User: The target is the tRNA(fMet)-specific endonuclease VapC from Treponema, the toxin of a type II toxin-antitoxin system, and the binder is a nanobody.
Target sequence: MKYFLDTNVIIDALKDKTELLRSHFEKVNSTDIYIPSIVIAELEYGALHSSNYERNKSLYELFIKEFAVIPFDRQCCESYGRIRQKLSEKGLVIGSNDMLIAATSITYSAVLVTHNVREFSRIDGLVVEDWLK
Starting nanobody, the first template: EVQLVESGGGLVQAGGSLRLSCVASGIISSSSARAWYRQPPGNERDWVATIYKENSKYADSVKGRFTVSRDNAKNTLYLQMNSLEPEDTATYYCWDLEYDIWGQGTLVTVSS

Folding the sequences together gives this model.
Amino acid sequence: MKYFLDTNVIIDALKDKTELLRSHFEKVNSTDIYIPSIVIAELEYGALHSSNYERNKSLYELFIKEFAVIPFDRQCCESYGRIRQKLSEKGLVIGSNDMLIAATSITYSAVLVTHNVREFSRIDGLVVEDWLK
Amino acid sequence: EVQLVESGGGLVQAGGSLRLSCVASGIISSSSARAWYRQPPGNERDWVATIYKENSKYADSVKGRFTVSRDNAKNTLYLQMNSLEPEDTATYYCWDLEYDIWGQGTLVTVSS
């Protein structure tokens, strides 16, 4: 089973704040964990936006080094279009990056690991897990 | 309460070496990221090095001269500083990500 990490999960894993999150990482093979390229873009922006760019860049680079990266590629574009159209038909608003991350997860039949279950549950066909529960 | 205490600073001649220590007074996860910073007199704090698990990264200005390490059994973070230059003169701080806390700092003065 493939697990795709969203941005906030990576931040929380780096902080190592909970035993529950740590235990989930220990139960899953690192070869089954992937980082969407959009999540890396968010981490880079977060570092640039912070007062501690070099530290925060070093932190996320050291974290993602352990896992494979999954690009948002042409196959993801079809899933993205479908997601955005369905949300528009329902009058629902979800962040642009969240739609790209969800599209990547659906395209590769992955479980999206996120703390933002409420927002992502609005997307049909997306499998979501919250590793804080 | 977790507190960080740096030590090992002092006066050293250019080209010399020092090893700084940062001792934690409580339990910090062995996988928590930790960092060294330095604040030159009259300047902002500058990042020096980060360690996470078995891997580290360094500021370009200290690469090859400084080494960060830790001893989890002693709850201690180290910074080995070699080939010191006057520009390395600063108060050195350790930082822990898990608790987002700083130590009080230890002064390093490098004379020419």
């Amino acid at each position: 089973m493939k697990y795709f990490l969203d941005t906030n999960v990576i931040i929380d894993a780096l902080k190592d704040k909970t035993e529950l999150l740590r235990s989930h990482f220990e139960k899953v093979n690192s070869t089954d964990i992937y980082i969407p390229s959009i999540v890396i873009a968010e981490l880079e922006y977060g570092a640039l936006h912070s007062s501690n760019y070099e530290r925060n860049k070093s932190l996320y680079e050291l974290f993602i080094k352990e896992f494979a990266v999954i690009p948002f590629d042409r196959q993801c574009c079809e899933s993205y279009g479908r997601i955005r159209q369905k949300l528009s038909e329902k009058g629902l608003v979800i962040g642009s990056n969240d739609m790209l991350i969800a599209a990547t997860s659906i395209t590769y039949s992955a479980v999206l690991v996120t703390h933002n279950v409420r927002e992502f549950s609005r997307i049909d066909g997306l499998v979501v897990e919250d590793w804080l529960k | 309460e977790v507190q960080l205490v740096e030590s090992g600073g002092g006066l050293v001649q250019a080209g010399g070496s020092l090893r700084l220590s940062c001792v934690a007074s409580g339990i910090i996860s062995s996988s928590s990221a930790r960092a060294w910073y330095r604040q030159p007199p009259g300047n902002e704090r500058d990042w020096v090095a980060t360690i996470y698990k078995e891997n580290s990264k360094y500021a370009d200005s200290v690469k090859g001269r400084f080494t960060v390490s830790r001893d989890n059994a002693k709850n201690t973070l180290y910074l080995q500083m070699n080939s010191l230059e006057p520009e390395d003169t600063a108060t050195y701080y350790c930082w822990d990500l898990e608790y987002d806390i700083w130590g009080q700092g230890t002064l390093v003065t490098v004379s020419s």
All structures here are modelled, and every gain or loss comes from comparing a model's predictions for the two interfaces, not from a measurement. The first round makes one substitution in CDR2, Tyr52 to His. What was Tyr52 doing?

Advisor: In the template, the binder's Tyr52 lies against Leu14, Leu62 and Phe63, a greasy patch on the target's helices. With His, the modelled interaction gets weaker, and the template stays as it was. The model no longer places the interface reliably, so no new contacts can be read. Histidine is smaller and more polar than tyrosine, which probably suits this patch less well.

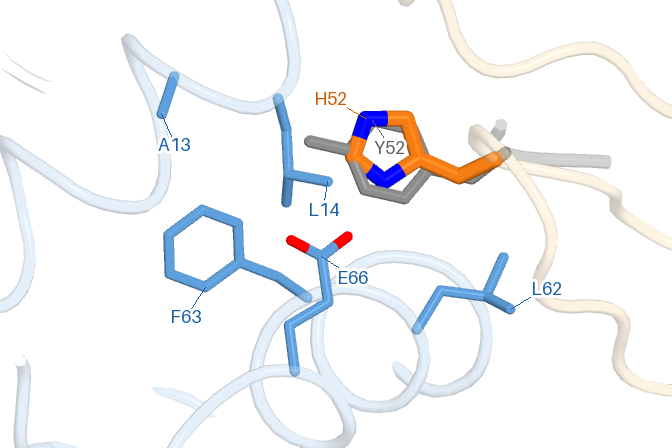
Close-up of Tyr52 to His, with the old side chain in gray, the new one in orange and target residues Ala13, Leu14, Leu62, Phe63 and Glu66 in blue. The close-ups each come from a single predicted structure, whose polar contacts are dashed; a bond that most other predictions lack is treated as absent in the text.

User: Next, also in CDR2, is Asn55 to Gly. Does Asn55 touch much?

Advisor: Very little: it only grazes the target's Leu62 and Lys65. Even so, the substitution is predicted to weaken binding, and it is dropped. Again the pose is too uncertain to interpret. Glycine has no side chain and makes a loop more flexible, which may matter more here than the slight contact that goes missing.

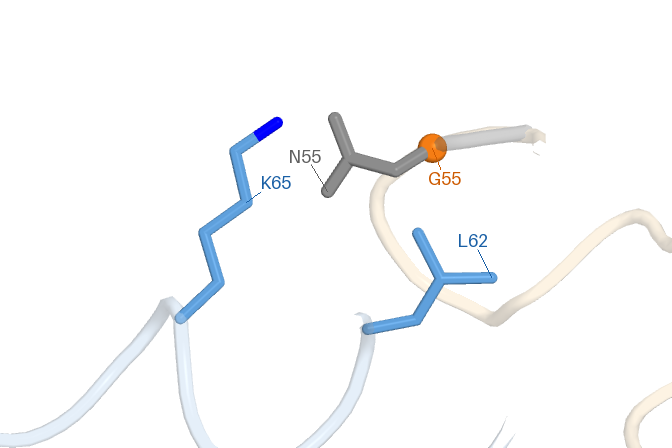
Close-up of Asn55 to Gly, the variant laid onto the earlier design's pose, with target residues Leu62 and Lys65.

User: The following round returns to position 52, this time with Tyr52 to Arg. Could a long side chain replace the ring?

Advisor: The contacts at stake are the same three: Leu14, Leu62 and Phe63. Arg also makes the modelled interaction weaker, so Tyr52 remains. No trustworthy pose emerges. Arginine has the length, but it would bring a positive charge to a largely hydrophobic patch, a likely mismatch.

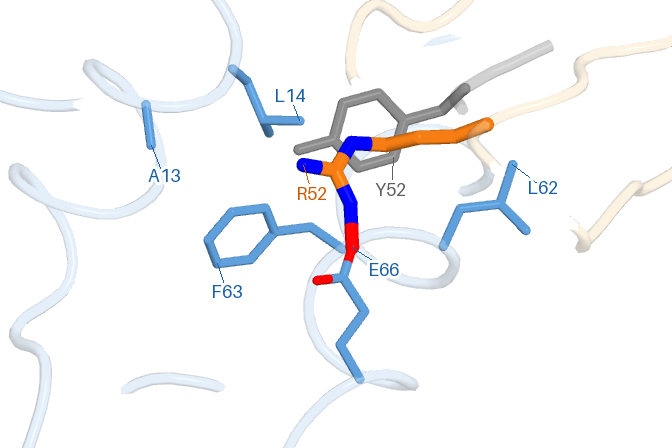
Close-up of Tyr52 to Arg, with target residues Ala13, Leu14, Leu62, Phe63 and Glu66.

User: Now CDR3, with Glu98 to Gln. That removes a charge and changes little else. What is nearby?

Advisor: Glu98 makes only marginal contact with the target's Lys15, Asp16 and Lys17, so it has both like and opposite charges around it. The substitution is predicted to strengthen binding, and Gln98 joins the template. Its own contacts stay marginal, now to Lys15 and Asp16, and the binder's Ser31 loses a hydrogen bond to Asp16. The contacts therefore don't account for the gain. Less repulsion from Asp16 is one possible reason.

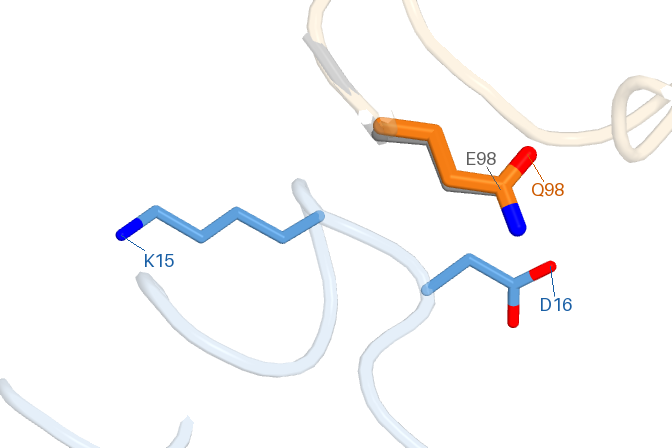
Close-up of Glu98 to Gln, with target residues Lys15 and Asp16.

User: With Gln98 in place, the next round tries Asn55 to Tyr. Has Asn55 changed its role?

Advisor: In this template it packs against Lys65 and hydrogen-bonds to it. Tyr makes the modelled interaction weaker, and Asn55 is kept. The new ring reaches both Leu62 and Lys65, but the hydrogen bond is gone. Extra surface contact apparently doesn't make up for a small polar group at this spot.

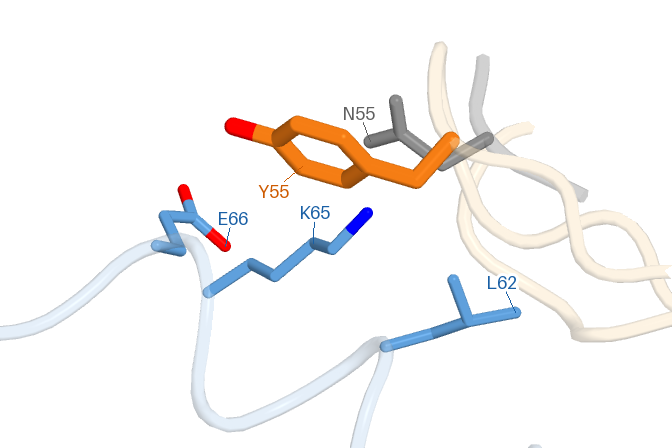
Close-up of Asn55 to Tyr, with target residues Leu62, Lys65 and Glu66.

User: Then CDR1, with Ala33 to Pro. What surrounds Ala33?

Advisor: It sits close to Leu14 and Leu59 of the target, touching both only lightly. Pro is predicted to weaken binding by a large margin, so the template doesn't change. Proline actually packs against Leu59, so lost contact at this position can't be the explanation. Its rigid ring may force the loop into a less suitable shape.

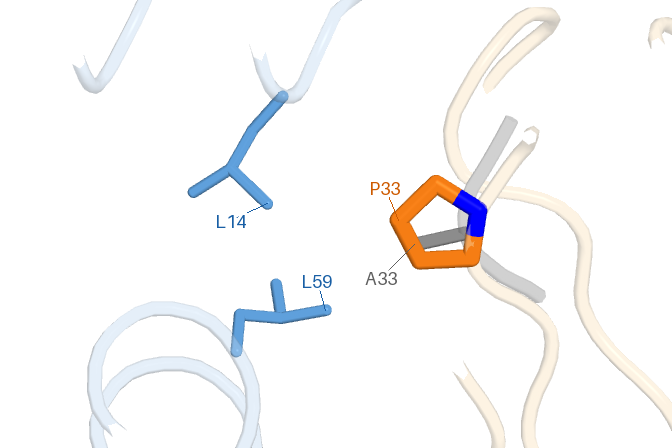
Close-up of Ala33 to Pro, with target residues Leu14 and Leu59.

User: Tyr52 to His comes round again, now on the template carrying Gln98. Does the new background matter?

Advisor: Tyr52 still covers Leu14, Leu62 and Phe63, so the same contacts are at risk. This time the modelled interaction gets much weaker, and His is rejected once more. The interface can't be placed with confidence here either. The likely reason also stands: a smaller, more polar ring is a poor substitute on a greasy surface.

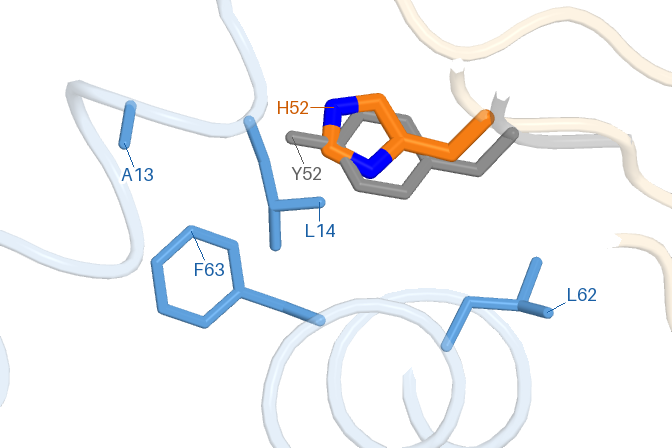
Close-up of Tyr52 to His on the updated template, with target residues Ala13, Leu14, Leu62 and Phe63.

User: Back at position 33, the substitution is Ala33 to Arg. Is there room for it?

Advisor: Ala33 is tiny and just meets Leu14 and Leu59. Arg brings a large predicted loss of binding, and alanine stays. The model gives no dependable position for the new side chain. Something this bulky and charged probably fits badly beside two leucines.

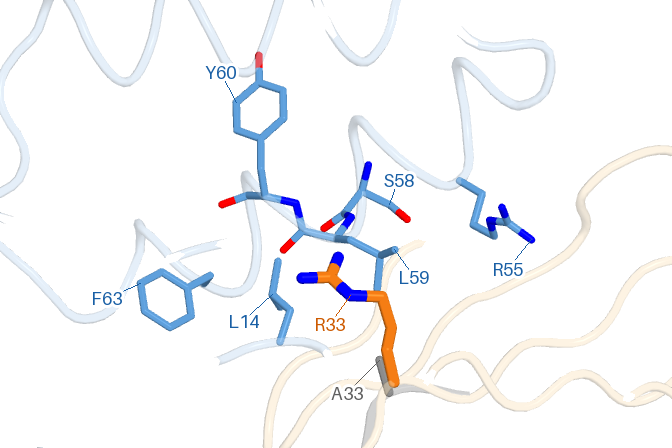
Close-up of Ala33 to Arg, the variant laid onto the earlier design's pose, with target residues Leu14, Arg55, Ser58, Leu59, Tyr60 and Phe63.

User: Staying in CDR1, the next substitution is Ser29 to Tyr. What would Ser29 give up?

Advisor: A hydrogen bond to the target's Asp16, along with packing against it. Yet the modelled interaction gets stronger, and Tyr29 is carried forward. The tyrosine itself merely brushes Arg22. The visible gains are in its neighbours: Ser31 makes a hydrogen bond to Asp16 through its backbone, Ser32 packs on Lys15, and Ala33 forms a backbone-to-backbone hydrogen bond with Leu14. The benefit may therefore come from a resettled loop more than from the new ring's own contacts.

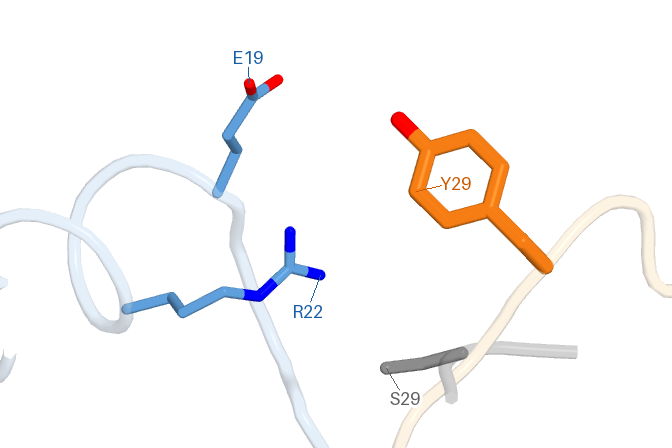
Close-up of Ser29 to Tyr, the old binder laid onto the new pose, with target residues Glu19 and Arg22.

User: Right beside it, the next round makes Ser30 to Leu. What does Ser30 contact?

Advisor: Only the fringes of Lys15 and Asp16. Leu is predicted to weaken binding, so Ser30 remains. Leu30 scarcely meets Asp16. Tyr29 now packs on Asp16, but Ser31's backbone hydrogen bond to Asp16, Ser32's packing on Lys15 and Trp95's packing on Leu59 all disappear. A greasy side chain likely gains little between two charged residues.

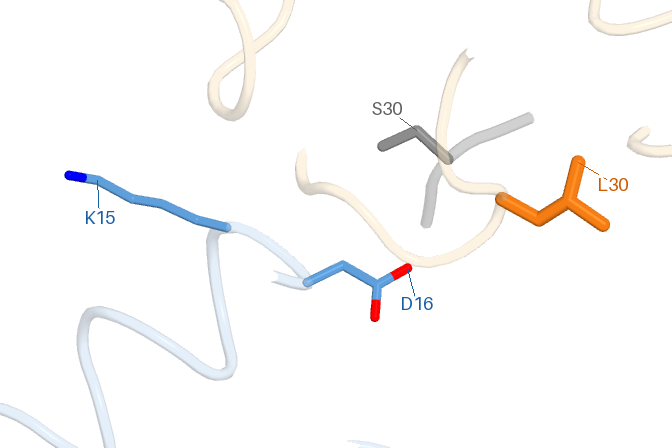
Close-up of Ser30 to Leu, with target residues Lys15 and Asp16.

User: In CDR2, Lys57 to Pro follows. How busy is Lys57?

Advisor: Very. It packs along Ser58, Glu61 and Leu62 and forms a salt bridge with Glu61. Replacing it with Pro makes the modelled interaction much weaker, and the lysine is retained. The predicted interface is too unsure to show what replaces those contacts. Proline has neither the charge nor the reach to stand in for lysine, which plausibly explains the drop.

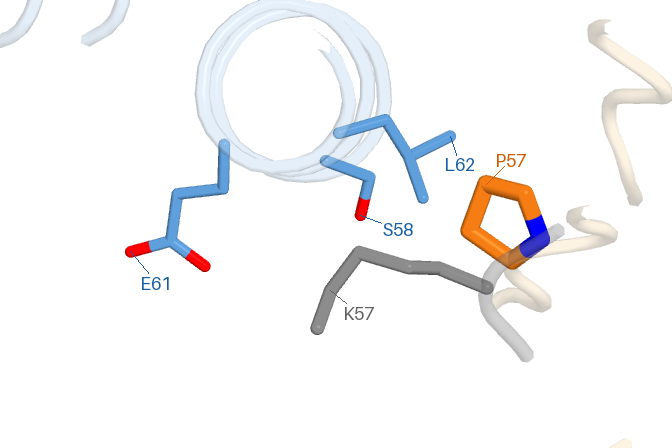
Close-up of Lys57 to Pro, with target residues Ser58, Glu61 and Leu62.

User: Ala33 to Pro is tried again, on the template that now has Tyr29. What is different for Ala33?

Advisor: It now has the backbone-to-backbone hydrogen bond with Leu14. Pro is still predicted to weaken binding, and the template holds. Pro33 packs on Leu59, and Gln98 gains packing on Lys17. Against that, the hydrogen bond to Leu14 is lost, as are Ser31's to Asp16, Ser32's packing on Lys15 and a hydrogen bond from Tyr52's side chain to the backbone of Ala13. A stiffened loop that can't keep its earlier shape would fit both results with proline.

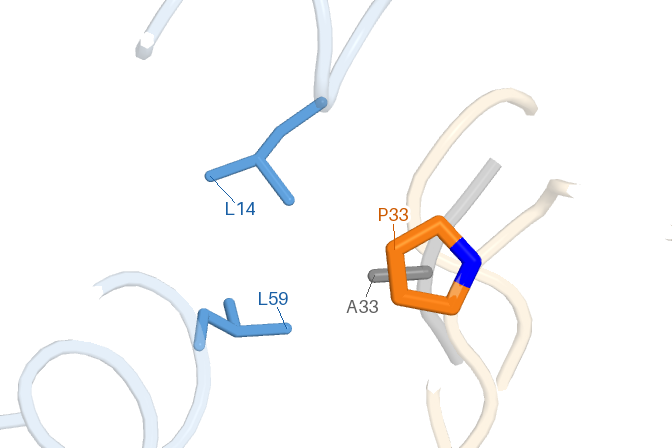
Close-up of Ala33 to Pro on the template with Tyr29, with target residues Leu14 and Leu59.

User: Position 52 returns with Tyr52 to Ser, which keeps a hydroxyl but drops the ring. What does Tyr52 hold now?

Advisor: It packs on Leu14, Leu62 and Phe63, and its side chain hydrogen-bonds to the backbone of Ala13. With Ser, a much weaker interaction is predicted, and Tyr52 stays. No reliable arrangement is found for the variant. Serine is too small to cover the patch, so a hydroxyl alone is probably not enough.

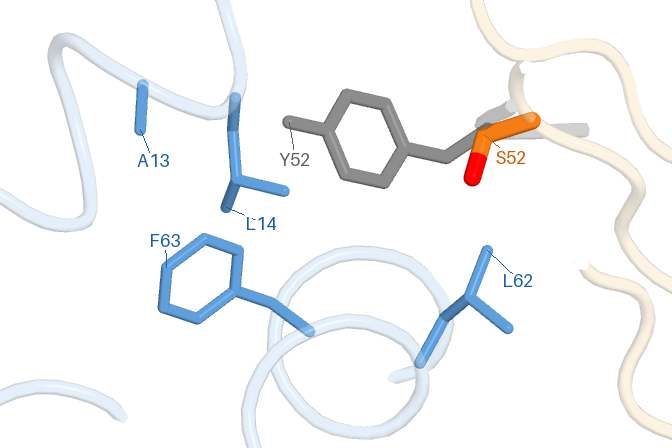
Close-up of Tyr52 to Ser, with target residues Ala13, Leu14, Leu62 and Phe63.

User: Asn55 to Leu is next. With Leu62 so near, might a greasy side chain do well?

Advisor: Asn55 at this stage lightly touches Leu62, Lys65 and Glu66. Leu is predicted to weaken binding strongly, and it is discarded. Leu55 does pack on Leu62, so the contacts don't explain the size of the loss. One possibility is that a hydrophobic side chain is unwelcome so close to the charged Lys65 and Glu66.

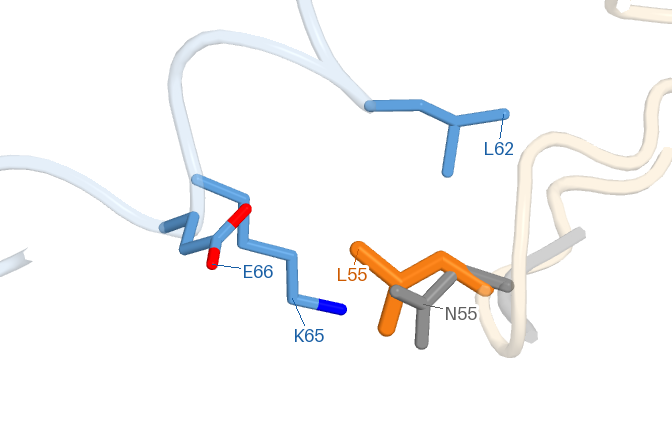
Close-up of Asn55 to Leu, with target residues Leu62, Lys65 and Glu66.

User: CDR1 again, with Ser32 to Lys. Ser32 packs on the target's Lys15, so wouldn't a second lysine be repelled?

Advisor: That is a fair worry, but the substitution is predicted to strengthen binding, and Lys32 enters the template. It turns to Asp16, packing on it and forming a salt bridge, though it also sits near the like-charged Arg22. Elsewhere, Lys53 forms a salt bridge with Glu66, and Gln98 makes a backbone hydrogen bond to Lys17. The hydrogen bonds of Ser31 to Asp16, Ala33 to Leu14 and Tyr52 to Ala13 are lost. The attraction between opposite charges at Asp16 is the simplest likely reason for the gain.

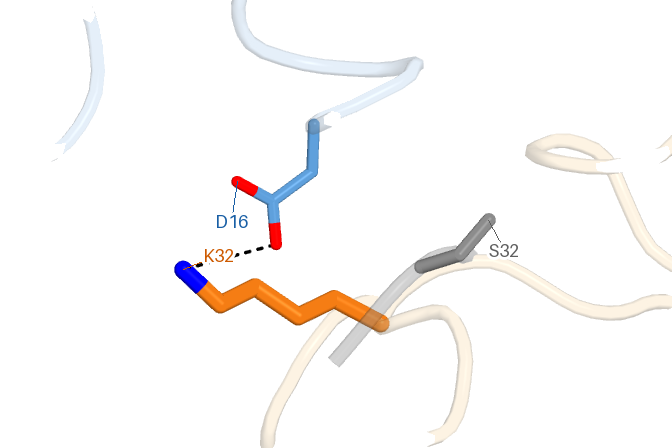
Close-up of Ser32 to Lys, the old binder laid onto the new pose, with target residue Asp16.

User: And Lys57 to His, on that template? Histidine can at least carry a positive charge.

Advisor: Lys57 still packs on Ser58, Glu61 and Leu62 and keeps its salt bridge with Glu61. His makes the modelled interaction much weaker, so lysine is kept. The pose is again too uncertain to read. Histidine is shorter and mostly uncharged at neutral pH, so it probably can't match lysine's hold on Glu61.

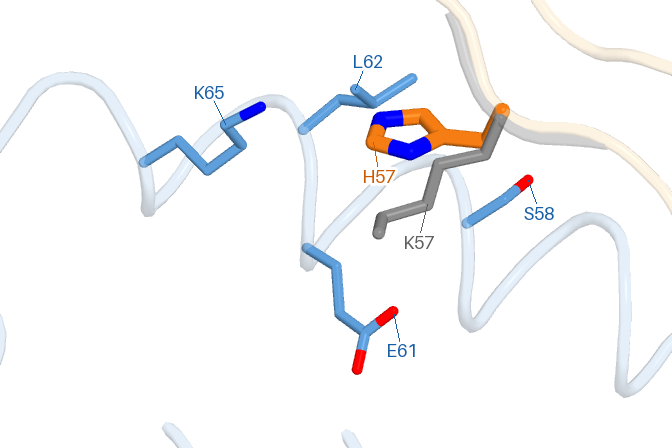
Close-up of Lys57 to His, the variant laid onto the earlier design's pose, with target residues Ser58, Glu61, Leu62 and Lys65.

User: Which design comes out best overall?

Advisor: The template with Tyr29, Lys32 and Gln98, whose predicted binding is far stronger than that of the starting nanobody.
Final nanobody: EVQLVESGGGLVQAGGSLRLSCVASGIIYSSKARAWYRQPPGNERDWVATIYKENSKYADSVKGRFTVSRDNAKNTLYLQMNSLEPEDTATYYCWDLQYDIWGQGTLVTVSS

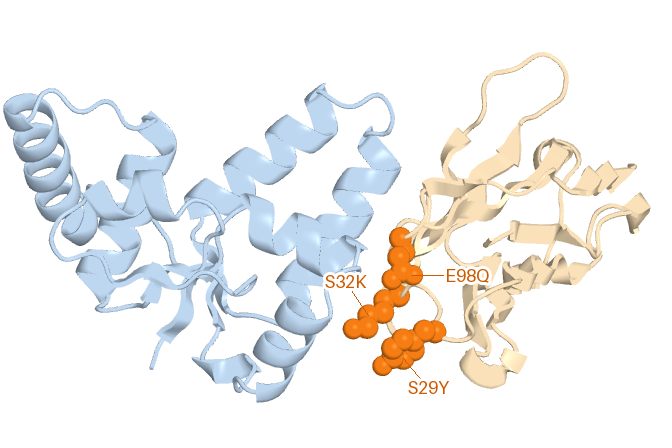
The whole final complex, with the target in pale blue, the binder in pale orange and the side chains that differ from the start as orange spheres.

User: So what does this target want from a binder?

Advisor: The predictions favor an aromatic tyrosine at position 52, over Leu14, Leu62 and Phe63; His, Arg and Ser all do worse. At 57 they favor a long, positively charged lysine that can pair with Glu61, not Pro or His. Position 33 seems to want a small, unconstrained residue, since both Pro and Arg fail. Asn55 is best left alone: Gly, Tyr and Leu all lose, though the contacts only partly show why.

Near Asp16, a positive charge at 32 and a neutral polar residue at 98 are favored, while a greasy one at 30 is not. Tyr29 helps too, less clearly through its own contacts. In the final model, Trp95 and Leu97 also pack on Leu59, Lys53 pairs with Glu66, and Tyr37, Trp47 and Thr50 engage the stretch from Asn52 to Leu59. None of those six was varied, so their importance is inferred from contacts alone. The main things to avoid are polar or undersized replacements on the greasy patch, losing the charge partner of Glu61, and assuming that more packing always means stronger predicted binding.